Designing an antibody Fv against ribosomal protein bS16

An arginine projects from a loop of bS16, a protein of the bacterial small ribosomal subunit, and both chains of the starting Fv surround it with acidic and aromatic side chains. The structures here are computed, and every effect on binding is a prediction drawn from them, with nothing measured.

Target: MAVRLRLQRFGKPKRPYYRVVAIDQRAKRNGKPIEILGQYDPIAQDNKLNVNLERVNYWLGTGAKASDTVAELVKKAQTK

Starting Fv: VH: QITLKESGPTLVKPTQTLTLTCTVSGFPLNGTNVHWIRQPPGKALEWLGVIRFDGYTRYNAAFMSRLTITKDNSKNQVVLTMNNMDPVDTATYYCARSAIDEDDFDYWGQGTLVTVSS VL: DIQMTQSPSSLSASVGDRVTITCKASQDIYAWLAWYQQKPGKAPKLLIYDADTRFTGVPDRFSGSGYGTDFTFTISSLQPEDIATYFCQQGDGKPYTFGQGTKLEIK

Co-folded model of the target and the binder:
């Protein structure tokens, strides 16, 4: 099983809001995640990303691939 | 209501620089990705590039040497600049949006025909 | 680049007919395929994403199926307002690429 880390949209078209998930590579974008890792609110004033970095690092250590967006968000969170 | 609208010149001479502006309404630019896509007359659509919610850009390699996409979140504007225009660049140019980490285009502008000729 | 080959190029059908259009990717794109409708002089409208999921407000007569490289778009009962060009688009790899389109007419 190949695992991806990516965002799933939960907001409305006018108010974007996302979950950070671990999900099977073969699953559709709205498929059931293996694990919900956190939330991302791109338009919040601050604290946009709320993610469990320990669980993110666990999945990356197993060989999971992050989307470009999740990879950048996690990298930014780790260097602050 | 979600809208996108392209504006700019409809006629450009060869070698000139094209600048198009996409004005958006009904959604925040800092939470959405905006793409530029063109359609030459009678041909398939061509993806040109994207400016992401966070300001990072990605371009189609075929155009990246002469293509720049910028935005101003407060003005709700996304700007395409394409240098060294040629008659083969004659096309209808669209801006379109996608959600973050999604790869299809749920809302499109009406498009603007840009003709490149002497 | 991932090539998207669409067939047929054009198609003529009667109101009430079942219409089927196919799209083939040059490599595995999983389910990352969308279908669009474009009427003359208008922008494309998204109909189907994830190969088989209807976008908001899209009538039930439009459907999609497929996985991997071979995808099908179906109109179960053609209506007069469905005259348009239809294309697929892959979203698996950049640059995103489109089929050349199928022009659908009423005979």
């Amino acid at each position: 099983m190949a695992v991806r880390l990516r965002l799933q949209r939960f907001g409305k078209p006018k108010r974007p809001y996302y979950r950070v998930v671990a999900i099977d590579q073969r699953a559709k974008r709205n498929g059931k995640p293996i694990e919900i890792l956190g939330q991302y609110d791109p338009i919040a004033q601050d604290n946009k990303l709320n993610v469990n970095l320990e669980r993110v690092n666990y999945w990356l250590g197993t060989g999971a691939k992050a989307s470009d967006t999740v990879a950048e968000l996690v990298k930014k969170a780790q260097t602050k | 209501q979600i809208t996108l609208k392209e504006s700019g010149p409809t006629l450009v001479k060869p070698t000139q620089t094209l600048t198009l502006t996409c004005t958006v309404s009904g959604f925040p630019l800092n939470g959405t990705n905006v793409h530029w896509i063109r359609q030459p007359p009678g041909k398939a659509l061509e993806w040109l590039g994207v400016i992401r919610f966070d300001g990072y850009t990605r371009y189609n390699a075929a155009f990246m040497s002469r293509l720049t996409i910028t935005k101003d979140n407060s003005k709700n504007q996304v700007v395409l600049t394409m240098n060294n225009m040629d008659p083969v660049d004659t096309a209808t140019y669209y801006c379109a949006r996608s959600a973050i980490d999604e790869d299809d285009f749920d809302y499109w502008g009406q498009g603007t025909l840009v003709t490149v000729s002497s | 680049d991932i090539q998207m080959t669409q067939s047929p190029s054009s198609l003529s059908a009667s109101v009430g007919d079942r219409v089927t259009i196919t799209c083939k990717a040059s490599q595995d794109i999983y389910a990352w395929l969308a279908w669009y409708q474009q009427k003359p002089g208008k922008a494309p409208k998204l109909l189907i994403y994830d190969a088989d999921t209807r976008f908001t407000g899209v009538p039930d007569r439009f459907s999609g199926s497929g996985y991997g490289t071979d995808f099908t778009f179906t109109i179960s009962s053609l209506q007069p307002e469905d005259i348009a060009t239809y294309f697929c688009q892959q979203g698996d790899g950049k640059p995103y690429t489109f089929g050349q389109g199928t022009k659908l007419e009423i005979k």

Numbering is sequential along each chain. Binder residues are marked VH or VL, and all others are the target's. That arginine, Arg29, forms salt bridges with VH Glu102, VH Asp104 and VL Asp50. Nearby, VH Ile100 rests against Leu7, Tyr18, Pro42 and Thr69, while VH Asp101 hydrogen-bonds to Ser67, Thr69 and the Leu7 backbone.

The first design mutates VL tyrosine 49 to aspartate and VL aspartate 50 to tryptophan. Predicted affinity is about unchanged, so the start remains the running best. The salt bridge to Arg29 moves to VL Asp49, while VL Trp50 lies against Lys28 and Arg29. Keeping an acid and a ring beside the arginine may explain the tie.

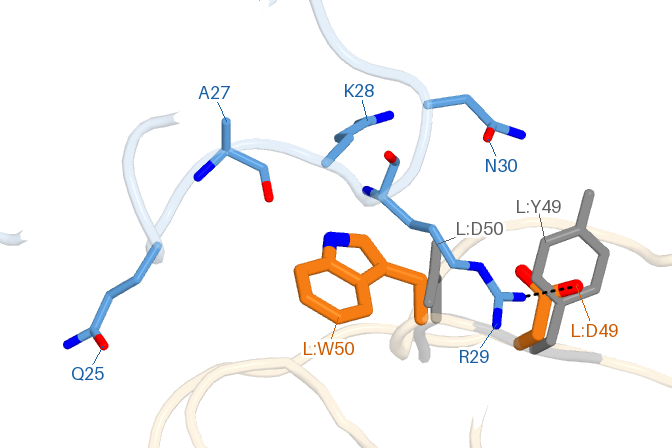
VL tyrosine 49 to aspartate and VL aspartate 50 to tryptophan, with old side chains gray, new ones orange and target residues, including Lys28 and Arg29, blue. Throughout, dashed lines are the polar contacts of just the one model drawn; only those that persist from model to model count as bonds in the text.

In CDR-H2, VH aspartate 54 to serine comes with VH tyrosine 56 to serine. Predicted affinity increases, making this the running best. Neither original residue holds a steady contact, whereas both serines hydrogen-bond to Glu72. Small hydroxyl groups plausibly suit this acidic helix better than a carboxylate or a bulky ring.

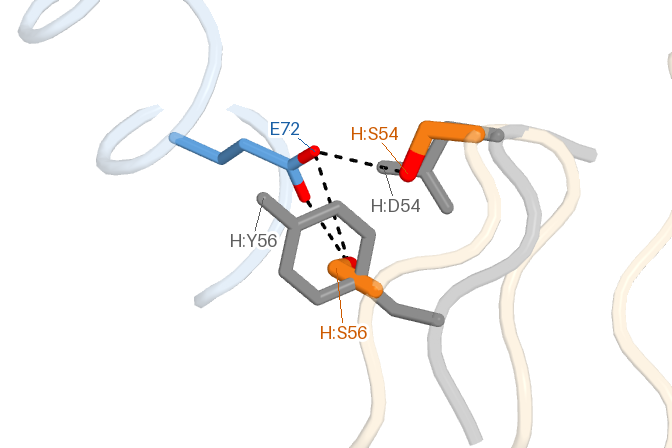
VH aspartate 54 to serine and VH tyrosine 56 to serine, beside Glu72.

VH arginine 52 to lysine with VL lysine 94 to serine is predicted to be harmless but no improvement, and is not kept. Both positions lose salt bridges to Asp68, perhaps tolerably because VH Arg58 still pairs with it.

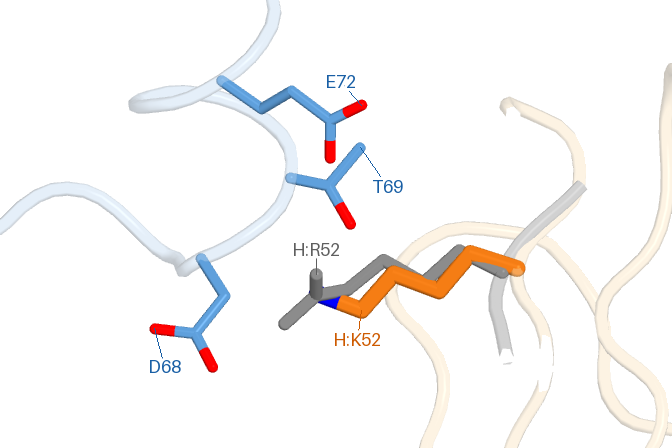
VH arginine 52 to lysine, near Asp68, Thr69 and Glu72.

With VH aspartate 101 to glutamate and VL tyrosine 30 to glycine, the design ranks lower. The longer acid still bonds to Ser67 and the Leu7 backbone, but glycine gives up the packing and hydrogen bond to Gln25, and VL Asp92 loses its bridge to Arg4. Either mutation could be responsible.

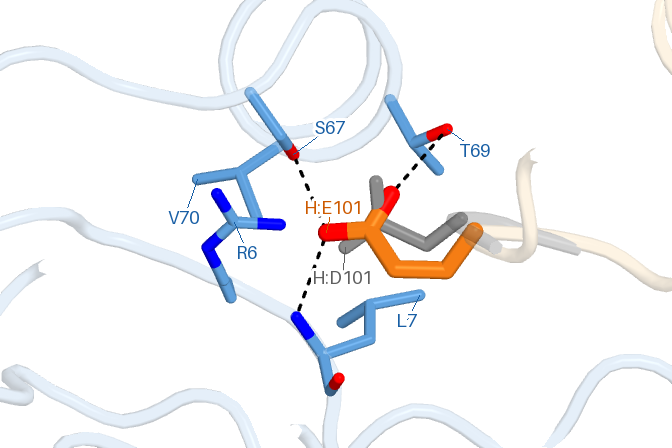
VH aspartate 101 to glutamate, among Leu7, Ser67 and Thr69.

Next come VH aspartate 104 to glutamine, VL tryptophan 32 to glutamate, VL aspartate 52 to tryptophan and VL threonine 53 to glutamate. Predicted affinity decreases. VL Glu32 gains a salt bridge to Arg6, but the replaced aspartates surrender theirs to Arg29 and Lys28, and VL Tyr49 leaves Arg29. The losses along this basic loop seem to outweigh the gain.

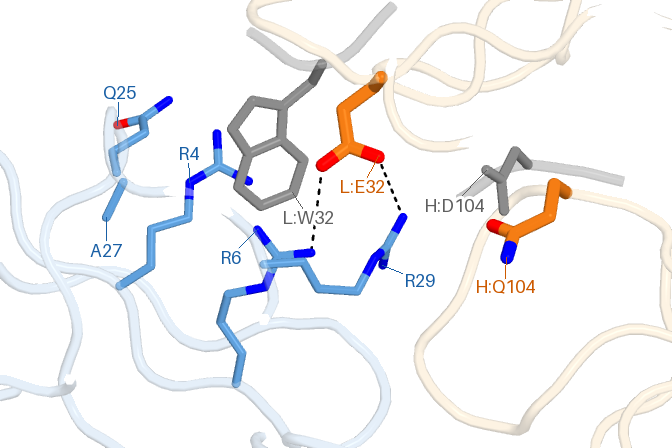
VL tryptophan 32 to glutamate and VH aspartate 104 to glutamine, with Arg4, Arg6 and Arg29.

Pairing VL tryptophan 32 to glutamate with VL aspartate 52 to serine ranks about level, and the running best stands. Packing against Arg6 becomes a salt bridge, while the bridge to Lys28 becomes a hydrogen bond. The effects may cancel, or both may be small.

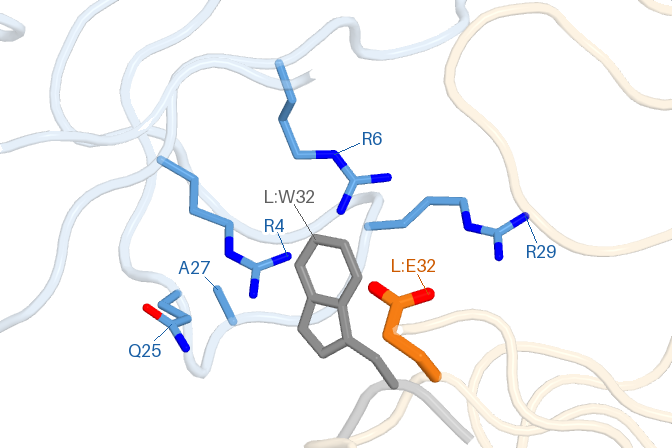
VL tryptophan 32 to glutamate, near Arg4, Arg6 and Arg29.

VH glycine 31 to leucine together with VL tryptophan 32 to glutamate is predicted to be helpful, and both are carried forward. Leucine reaches the nonpolar Pro42 and Ile43, where glycine has no steady contact, and the glutamate now bridges Arg4 as well as Arg6. Each suits its surroundings, though neither is tested alone.

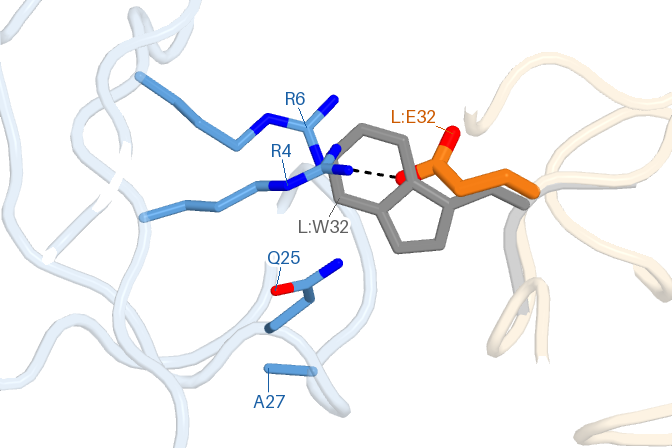
VL tryptophan 32 to glutamate, with Arg4, Arg6 and Gln25.

Mutating VH leucine 31 to aspartate and VL aspartate 52 to serine decreases predicted affinity. VH Asp31 touches Pro16 and hydrogen-bonds to Tyr18 but abandons Pro42 and Ile43, and VL Ser52 does not hold Lys28. The new contacts apparently cannot repay the lost hydrophobic packing and ion pair.

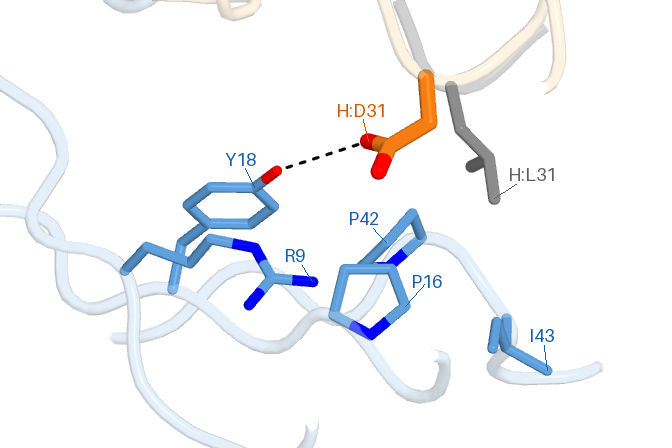
VH leucine 31 to aspartate, among Pro16, Tyr18, Pro42 and Ile43.

Another design combines VH arginine 58 to histidine, VH glutamate 102 to glutamine, VL glutamate 32 to aspartate and VL aspartate 52 to glutamine. It ranks lower. Their salt bridges to Asp68, Arg29, Arg4, Arg6 and Lys28 disappear, although VH Gln102 hydrogen-bonds to Arg29. VL Asp32 keeps its charge yet only grazes Arg4, suggesting that reach matters there.

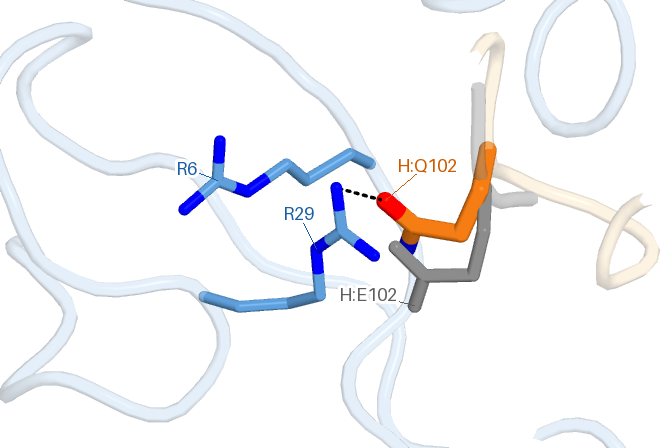
VH glutamate 102 to glutamine, beside Arg6 and Arg29.

VH serine 54 to tyrosine with VH aspartate 101 to phenylalanine is predicted to be very harmful. The complex cannot be modelled reliably, so there are no new contacts to interpret. Phenylalanine cannot make the aspartate's hydrogen bonds to Ser67 and the Leu7 backbone, a likely cause, although tyrosine beside Glu72 may contribute.

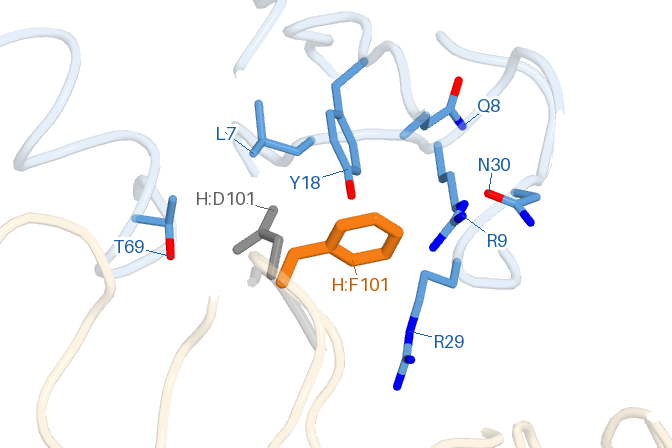
VH aspartate 101 to phenylalanine, with Leu7, Arg9, Tyr18 and Thr69.

After VH serine 56 to arginine and VL tyrosine 30 to tryptophan, predicted affinity holds steady, and neither is kept. The arginine trades a hydrogen bond for packing against Glu72, without the salt bridge one might expect. Tryptophan stays against Gln25 and adds Ala2, so either ring seems to serve.

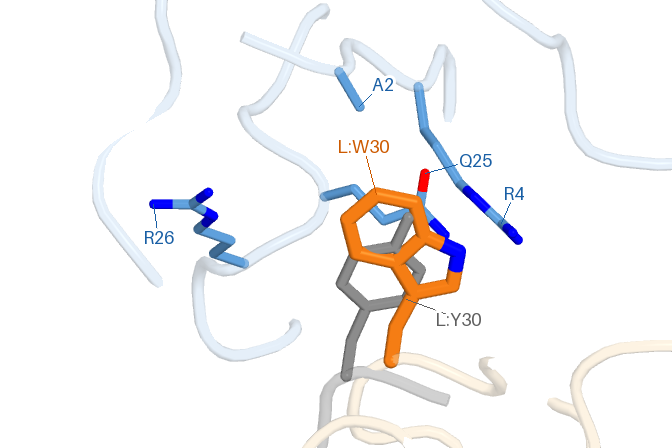
VL tyrosine 30 to tryptophan, near Ala2 and Gln25.

The next design carries VH phenylalanine 53 to tyrosine, VH alanine 99 to lysine, VL alanine 31 to leucine and VL aspartate 92 to glutamate. It ranks higher and becomes the running best. VH Tyr53 keeps Thr69 and exchanges Leu73 for packing and a hydrogen bond with Tyr40. VL Leu31 newly lies against Arg26 and Lys28, whose long side chains offer nonpolar surface, and VL Glu92 preserves the bridge to Arg4. VH Lys99 contacts Arg9 despite their like charges. Added packing may explain the gain, but no single mutation can take the credit.

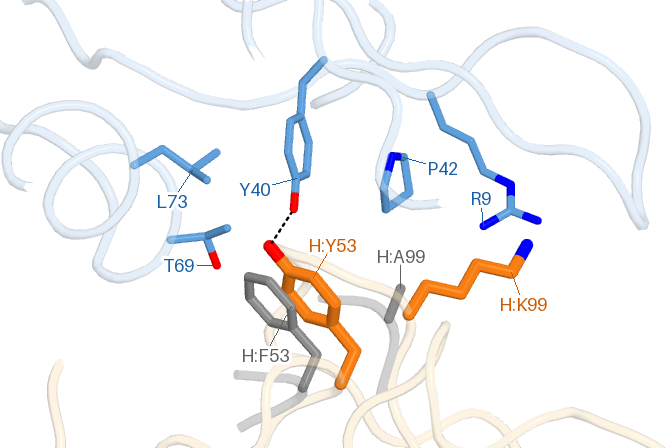
VH phenylalanine 53 to tyrosine and VH alanine 99 to lysine, with Arg9, Tyr40 and Thr69.

VH aspartate 103 to asparagine and VL tyrosine 96 to leucine leave predicted affinity much the same and are not adopted. Neither position steadily touches the target before or after, which fits the result, although contacts shift elsewhere.

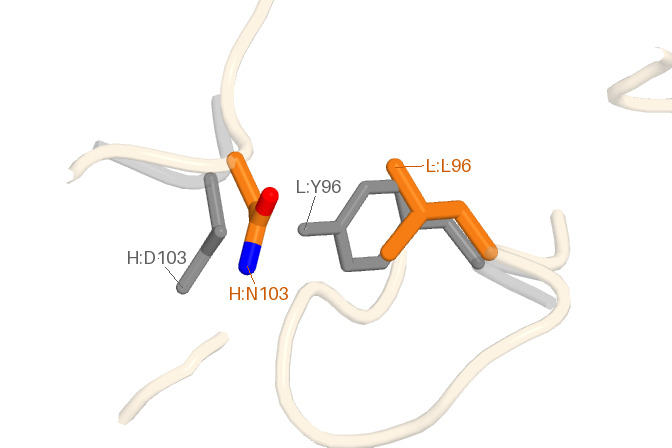
VH aspartate 103 to asparagine and VL tyrosine 96 to leucine, with no target residue close enough to draw.

VH asparagine 30 to threonine plus VL aspartate 52 to serine is predicted to be harmless, leaving the running best in place. The VH position has no steady contact either way, and VL Ser52 retains Lys28 through a hydrogen bond, apparently an adequate substitute for the salt bridge here.

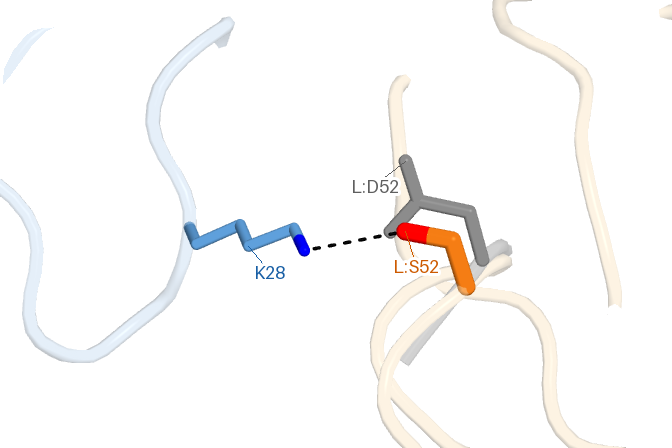
VL aspartate 52 to serine, beside Lys28.

With VH arginine 52 to asparagine, VH lysine 99 to tryptophan, VH aspartate 101 to isoleucine and VH glutamate 102 to tyrosine, predicted affinity decreases sharply. The new CDR-H3 side chains all pack against the target, but VH Ile101 lacks the hydrogen bonds to Leu7, Ser67 and Thr69, and VH Tyr102 lacks the bridge to Arg29. VH Asn52 reduces bridges with Asp68 and Glu72 to a hydrogen bond with Glu72. Bulk seems a poor replacement for these polar contacts.

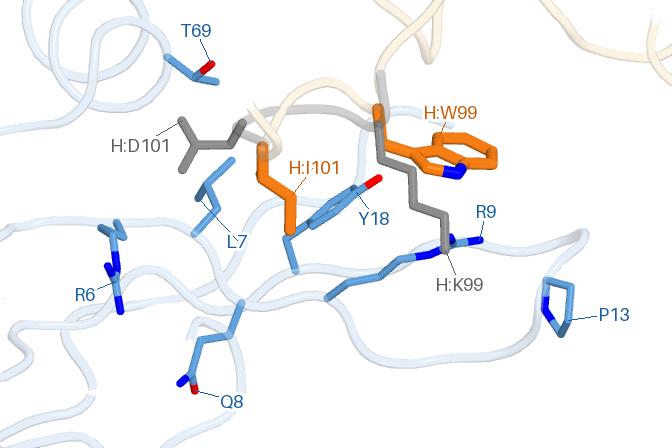
VH aspartate 101 to isoleucine and VH lysine 99 to tryptophan, among Leu7, Arg9, Tyr18 and Thr69.

The overall best is therefore the twelfth design, which ranks far higher than the start and has a confidently predicted interface. It gains VH Leu31, VH Tyr53, VH Ser54, VH Ser56, VH Lys99, VL Leu31, VL Glu32 and VL Glu92.

Final Fv: VH: QITLKESGPTLVKPTQTLTLTCTVSGFPLNLTNVHWIRQPPGKALEWLGVIRYSGSTRYNAAFMSRLTITKDNSKNQVVLTMNNMDPVDTATYYCARSKIDEDDFDYWGQGTLVTVSS VL: DIQMTQSPSSLSASVGDRVTITCKASQDIYLELAWYQQKPGKAPKLLIYDADTRFTGVPDRFSGSGYGTDFTFTISSLQPEDIATYFCQQGEGKPYTFGQGTKLEIK

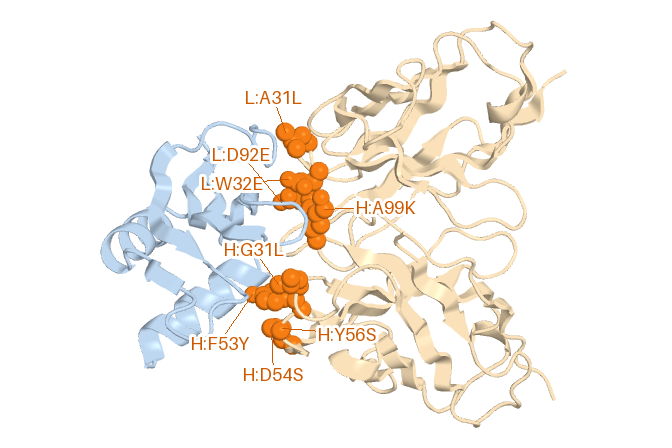
The final complex, with the target pale blue, the binder pale orange and side chains that differ from the start as orange spheres.

The predictions favor a binder that meets the basic face of bS16 with acids: VH Glu102, VH Asp104 and VL Asp50 around Arg29, VL Glu32 at Arg6 and VL Glu92 at Arg4. Lys28 takes VL Asp52, or a serine that keeps hold of it. At the centre they favor VH Asp101, bonded to Leu7, Ser67 and Thr69, beside the hydrophobic VH Ile100. The acidic helix bearing Asp68 and Glu72 suits basic residues such as VH Arg58 and small donors such as VH Ser56. Around these, the preferred designs place VH Leu31 on Pro42 and Ile43, VH Tyr53 on Tyr40, VL Leu31 on Arg26 and Lys28, and a ring such as VL Tyr30 on Gln25. The predictions disfavor shedding several salt bridges to the basic face at once and, most strongly, combinations that replace VH Asp101 with a hydrophobic side chain.